# Reading the interface between a minibinder and a DinB family protein

The target is a DinB family protein from Pseudomonadota, and the sequence shown may be one domain of it.

Target sequence: MNAKVYSAAATLPADALNAHRGAFFGSILGTLNHIVAGDTIWLQRYQGHPTTFFALAPMRDIATPTGLTHIYSDDLEVLREHRARLDAIIEALAAECSDDDLAQPVTYKSARGAFRKKFGSLLLHFFNHQTHHRGQVSTLLTQSGVDIGVTDLIVSIPDEP

Its binding site is a histidine-rich helical surface bordered by loops, approached here by a 63-residue, three-helix minibinder.

Starting binder: GPSAPEILYDLYDKIKNAKDPAERQRYLEELFRKGEAFVAAGDPNVSSIHYEDMLDFLALVLR

Modelled complex:
């Protein structure tokens, strides 16, 4: 999914990627940076899980966002490389995580207070957040005349004989 | 008048930059009240995900 979005975005010049289009995070590139920042916050929060996941060790090399509109890069290819590093961490976490891990609580803080929620439910929120903002990027790309191709998972699932 | 996102971004910045803890708390309470009201009213420009994003990132700023 990320590969399709970044490849579609790469067909636009830098000024189109940075153009303010009225989206909550402004531009295509602003929204892509936000997804990276949001994933970073949650991956850092997951380090509070009772299990010490080896997959999360590389997070020590990932910069913490400075705020809601943090920009990791205004260069799409630099941001793509950053996205790829996070995707590798996420895939490794999914491979390491057990059913027992999913049932364990993680405690985290937001501005609203401290929360304690089941890790599996937090992972559902994590992917839902990505899908929500990726949908915003897809709309902005379509409005810019870019065809992002087939994004519906059912089309990609092969028929069984 | 300002849009719902503009109102919420303004409050976010005021919380971030507040020097007085009591003032920061008043802005934070206003953010809770207005953010929840906008989401409950179905504001086309503010979703529960957008409001939750603000709460998550404010936790970083307030540390």

The target's histidine cluster comprises H34, H129, H132 and H133. One flank carries the loop residues F24 and L68, and another carries S110, A111 and R112. Binder helix 3 lies across the cluster, helix 1 meets the F24 flank, and helix 2 reaches the R112 flank.

All structures and binding effects described here are computed rather than measured. Each candidate is made from the running best, initially the starting binder.

## The histidine cluster and its flanks

If you try H50E in the binder, what outcome for binding do you anticipate?

A large predicted improvement. On helix 3, H50 rests against target F24 and hydrogen-bonds to Q136. Glutamate keeps both contacts and adds packing and a hydrogen bond with target H132, while binder I49 gains contact with target H129 and H133. A carboxylate probably complements these histidines better than another histidine does. H50E is carried forward.

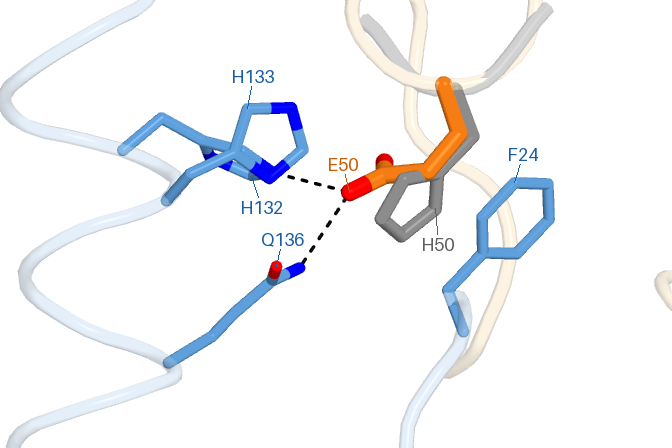
H50E beside target F24, H132, H133 and Q136, with the old side chain gray, the new one orange and target residues blue. Only one of the repeated predictions is pictured each time, with dashes for its possible hydrogen bonds; some don't hold up in repeat predictions, and the text doesn't count them.

Does S47Y/F57W raise, lower or preserve binding?

It lowers predicted binding sharply. Binder loop residue S47 only grazes target H132, whereas F57 on helix 3 fills a pocket lined by target H34, A37, G38, I41, P65, G67 and L68. The candidate cannot be placed reliably, so its contacts are unknown. Tryptophan may be too bulky for the pocket, but either mutation could be responsible.

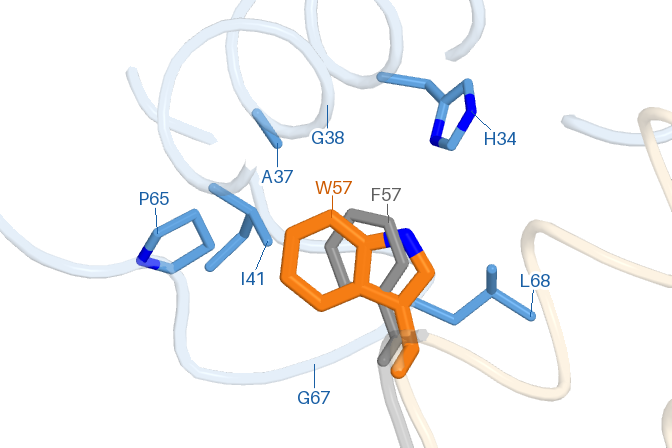
F57W among target H34, A37, G38, I41, P65, G67 and L68.

True or false: compared with the running best, Y9H/R24Q changes binding very little?

False; predicted binding improves. On helix 1, histidine keeps the tyrosine's hydrogen bond to the target F24 backbone and its packing with F24 and L68, exchanging contact with T69 for F25. Binder Y12, V46 and L62 gain contacts, while I49 and L60 lose some. Binder position 24, on helix 2, has no lasting target contact before or after. The smaller ring may fit these loops better, though neither mutation is tested alone. Both are carried forward.

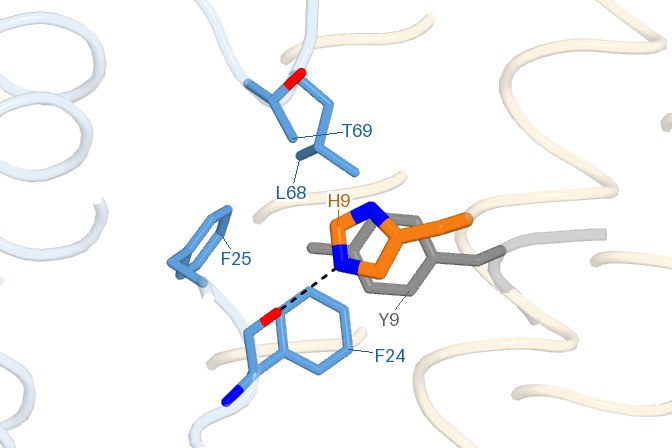
Y9H with target F24, F25, L68 and T69.

Would the E36D candidate outcompete the running best for the target?

No, it is predicted to lose. Either acid on helix 2 forms a salt bridge with target R112, and binder Y51 even gains a hydrogen bond to that arginine. The shorter aspartate may strain the pairing, but the contacts do not explain the decline.

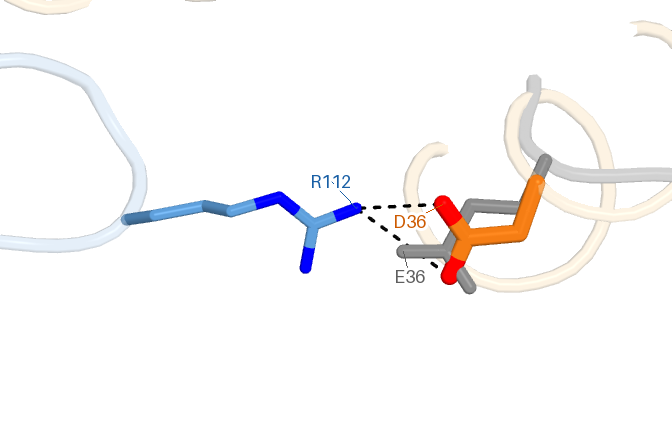
E36D next to target R112.

How does I49H/A59D alter the way the binder recognises the target?

Modelled recognition becomes much worse. On helix 3, position 49 keeps target H132 and adds H129, while position 59 stays against target S110. Helix 2, however, loses ground: F32 leaves target A111 and R112, and E36 loses its salt bridge as R112 pairs with binder E52. That loss may outweigh the gains, though it cannot be assigned to either mutation.

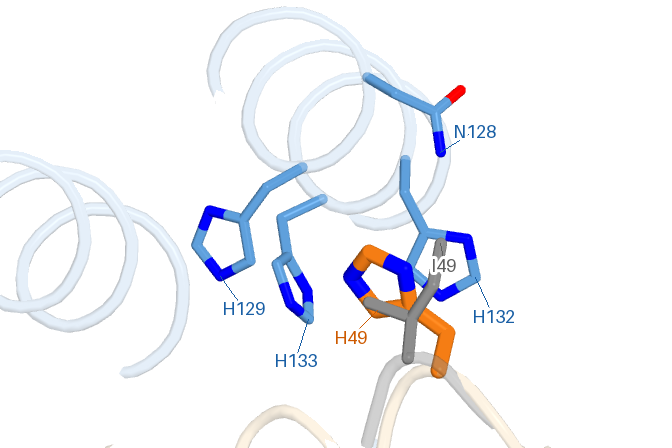
I49H with target N128, H129, H132 and H133.

What is your verdict on E50Q/V61Q: a help, a hindrance or neither?

A major hindrance to predicted binding. Binder Q50 still touches target F24 but loses the hydrogen bonds to H132 and Q136. Binder position 61 goes from brushing target T66 to hydrogen-bonding with its backbone, and binder S47 bonds to target H132. These additions may fail to replace the glutamate's bonds, although V61Q could carry its own cost.

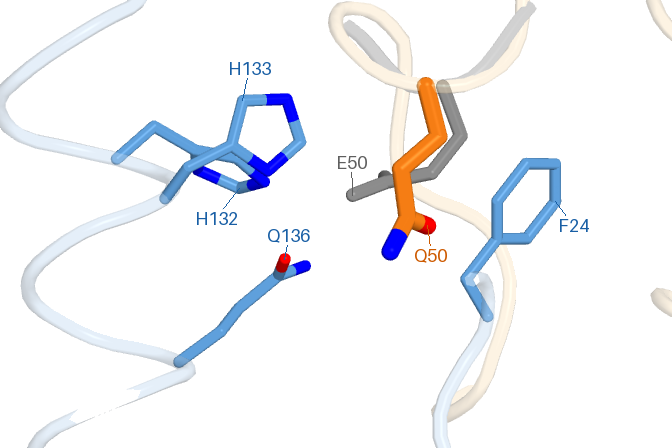
E50Q with target F24, H132, H133 and Q136.

## The loop rim and the helical core

What would you expect K16E to do to binding?

Essentially no change is predicted. Lysine and glutamate on helix 1 both only skim target T66, and binder Y12 loses contact with target G67. This peripheral position seems to tolerate charge reversal in this design. The running best keeps K16.

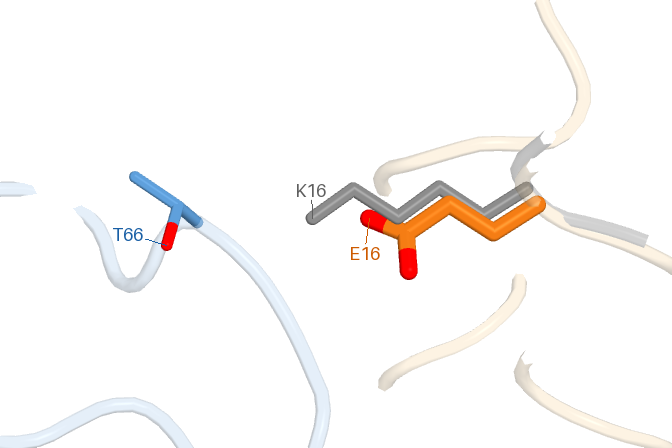
K16E near target T66.

Is binding raised, lowered or preserved by H9I/E50F?

It is predicted to fall steeply. Binder I9 loses the hydrogen bond to the target F24 backbone and hardly reaches L68. Binder F50 loses the bonds to target H132 and Q136 and only brushes F25. Binder V46 and M54 also leave target F24. Neither new side chain can make the lost hydrogen bonds, so either could contribute.

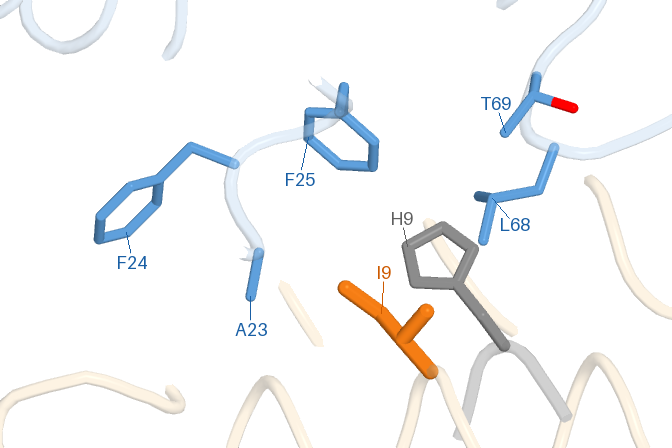
H9I with target F24, F25, L68 and T69.

True or false: F32E/E50D leaves binding close to that of the running best?

False; computed binding deteriorates greatly. Binder D50 retains the hydrogen bonds to target H132 and Q136, though it no longer packs against H132. Binder E32 loses the phenylalanine's contacts with target A111 and R112. Binder E36 also loses its salt bridge, and L55 its backbone hydrogen bond to target A111. Loosening of this flank is a plausible cause, but the mutations are not separated.

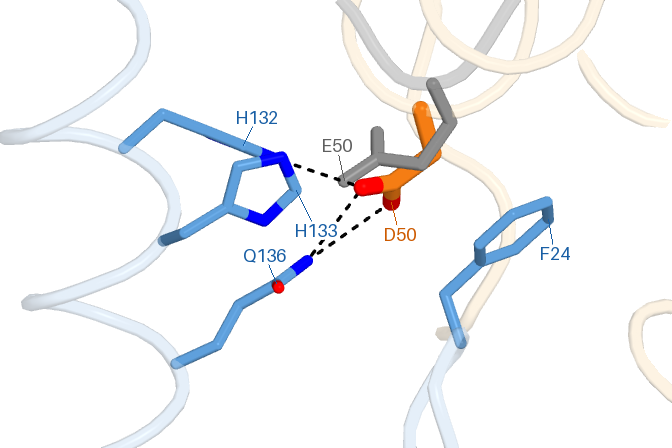
E50D with target F24, H132, H133 and Q136.

Would D53Q beat the running best in a contest for the target?

No, it is expected to lose by a wide margin. On helix 3, D53 hydrogen-bonds to target H34, H129 and H133. Glutamine presses against these histidines but loses the bond to H129. The cluster probably suits a short, charged carboxylate better than a longer, neutral amide.

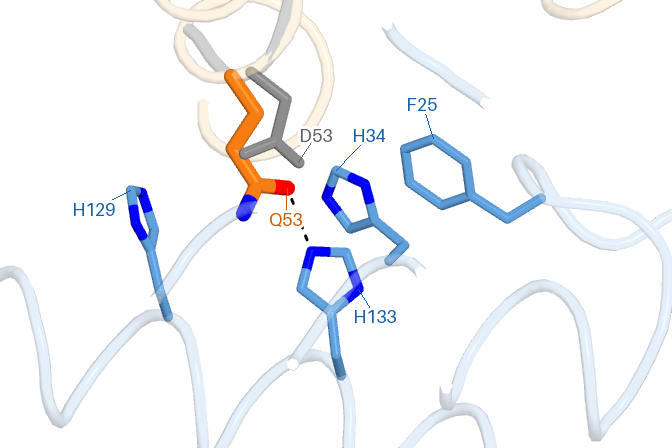
D53Q among target F25, H34, H129 and H133.

What does L8E do to recognition of the target?

Predicted recognition worsens greatly. L8 on helix 1 has only glancing contact with target F24, and the candidate yields no trustworthy bound arrangement. A charge here might disturb the binder's own hydrophobic packing or sit poorly near the aromatic ring, but no contacts are available to decide.

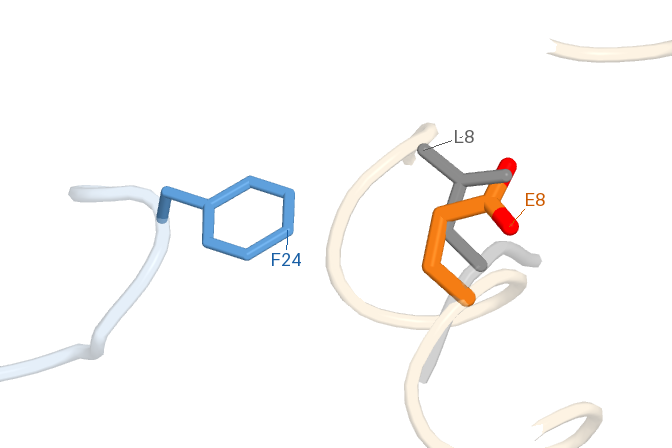
L8E near target F24, with the candidate laid onto the earlier design's pose.

## Along helix 3

Is F57Y a help, a hindrance or neither?

Neither, according to the prediction. Tyrosine occupies the same pocket, adding a hydrogen bond to target H34 and contact with F25 while giving up G38 and P65. Gains and losses appear to balance, and the running best keeps F57.

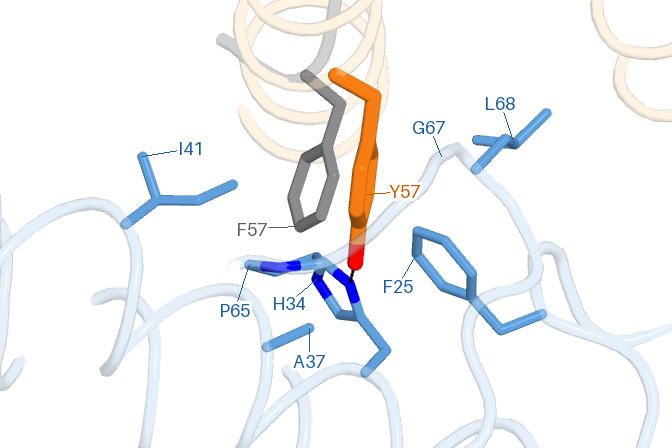
F57Y among target F25, H34, A37, I41, P65, G67 and L68.

What outcome would you anticipate from D53T/L60M?

A decline in predicted binding. Binder T53 keeps the hydrogen bond to target H129 but loses those to H34 and H133. Binder M60 meets target I41 and P65, just as leucine does. The thinner bonding to the histidines is the likelier cause, in keeping with D53Q, though an effect of L60M cannot be excluded.

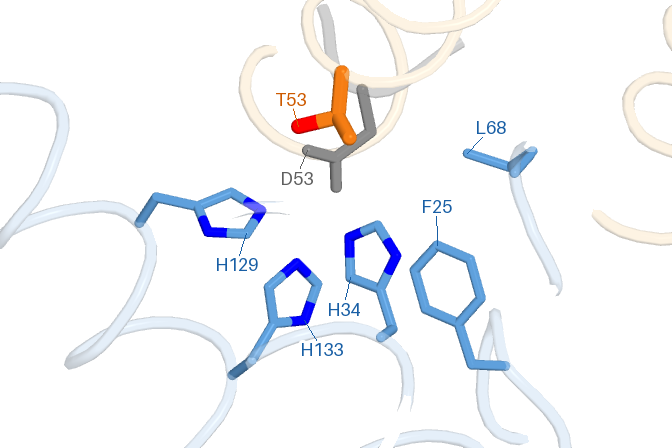
D53T with target F25, H34, L68, H129 and H133.

Does L58A raise, lower or preserve binding?

It raises predicted binding. Binder L58 lies against target A111, which alanine scarcely reaches, so the contacts do not explain the gain. A small, helix-favoring residue may let helix 3 settle more comfortably beside this loop. L58A is carried forward.

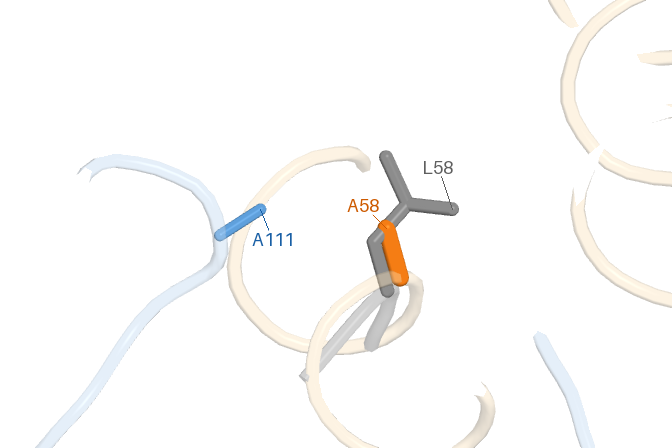
L58A beside target A111.

True or false: D56Y makes little difference to binding?

False; modelled binding deteriorates severely. Binder D56 forms a salt bridge with target R45. Tyrosine spreads across target W42, R45, Y108, S110 and H125 but cannot supply the charge. The ion pair seems to be worth more here than broader contact.

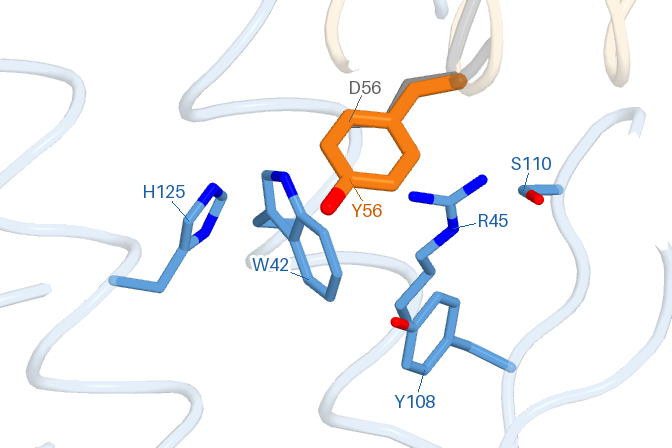
D56Y with target W42, R45, Y108, S110 and H125.

## Around the target's F24 loop

Would the N45V candidate outcompete the running best?

Plausibly not; they are predicted to be evenly matched. Binder loop residue N45 lightly touches target G22 and F24, whereas valine sits against F24. This extra hydrophobic contact at the edge apparently adds little, and N45 stays.

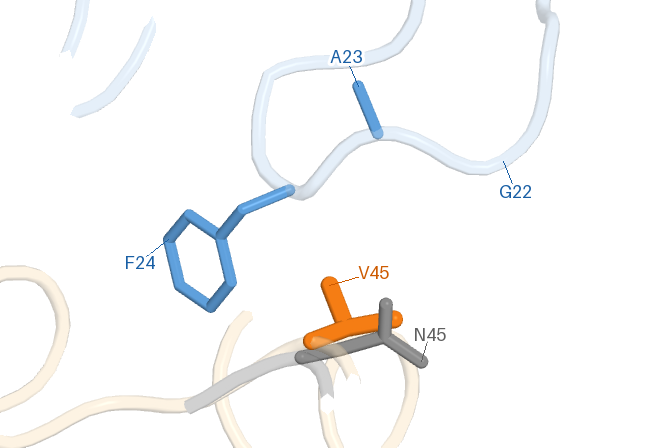
N45V near target G22, A23 and F24.

How does H9F/K16E affect recognition of the target?

Computed recognition is far worse. Binder F9 contacts target F24, F25, L68 and T69 but cannot make histidine's hydrogen bond to the F24 backbone, and binder V46 leaves that residue. In the current running best, K16 hydrogen-bonds to the target T66 backbone, and E16 loses that bond. The earlier neutral result for K16E points toward H9F, but only tentatively, because K16 lacks this bond in that earlier design.

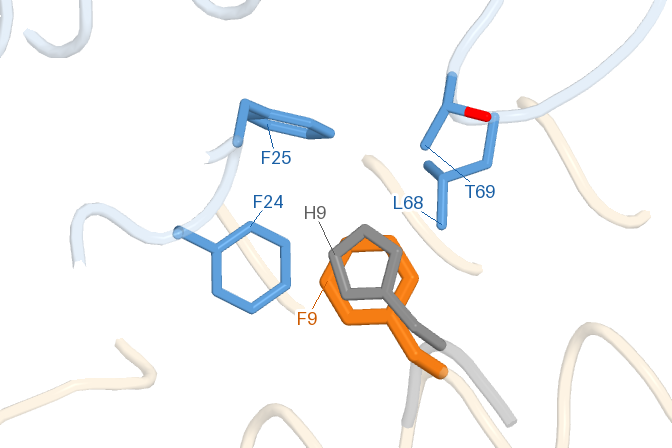
H9F with target F24, F25, L68 and T69.

Would you call H9R a help, a hindrance or neither?

A large hindrance, by prediction. Binder R9 keeps contact with target L68 but loses both packing and the backbone hydrogen bond at F24. Binder K16 also loses its bond to target T66. Arginine can donate hydrogen bonds, so a compact ring that positions the donor is probably what matters.

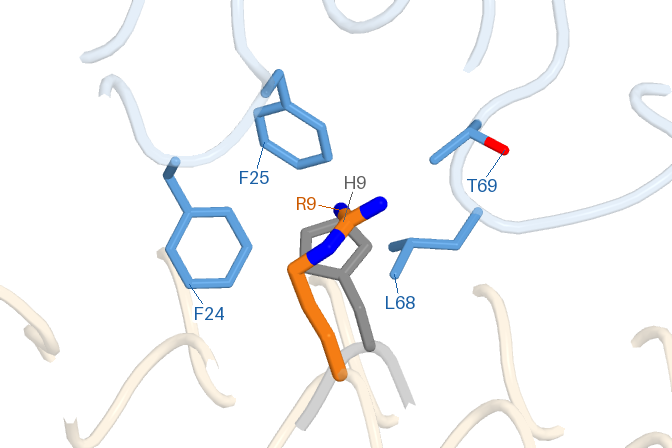
H9R with target F24, F25, L68 and T69.

## The whole interface

The best design overall carries Y9H/R24Q/H50E/L58A. It is predicted to bind far better than the starting binder, with a confidently modelled interface.

Final binder: GPSAPEILHDLYDKIKNAKDPAEQQRYLEELFRKGEAFVAAGDPNVSSIEYEDMLDFAALVLR

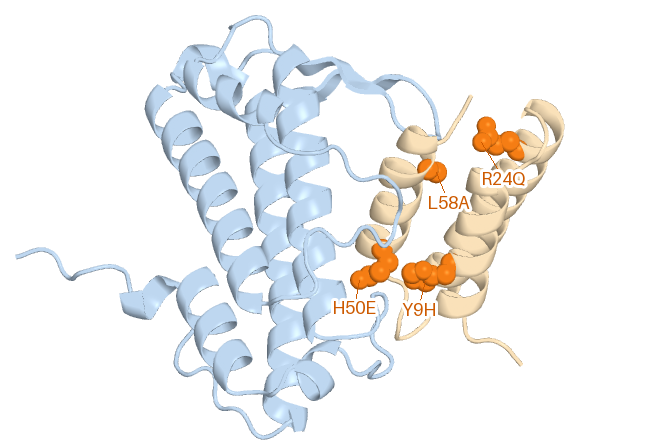
The final complex, with the target pale blue, the binder pale orange and the side chains that differ from the start as orange spheres.

The predictions favor a binder whose helix 3 presents well-placed acids: E50 for target H132 and Q136, D53 for target H34, H129 and H133, and D56 for target R45. Phenylalanine or tyrosine at binder position 57 fills the neighboring pocket, and alanine is preferred to leucine at 58.

On the target's F24 flank, they favor a hydrogen-bonding ring at binder position 9, histidine in the best design, and leucine over glutamate at 8. On the R112 flank, they favor glutamate over aspartate at binder position 36 and, less certainly, keeping F32.

The predictions argue against replacing the binder's central acids with neutral residues or placing arginine at 9. Tryptophan at 57 and purely hydrophobic residues at 9 are also suspect, though seen only in paired mutations. Above all, they discourage giving up a well-placed hydrogen bond or salt bridge merely for broader contact.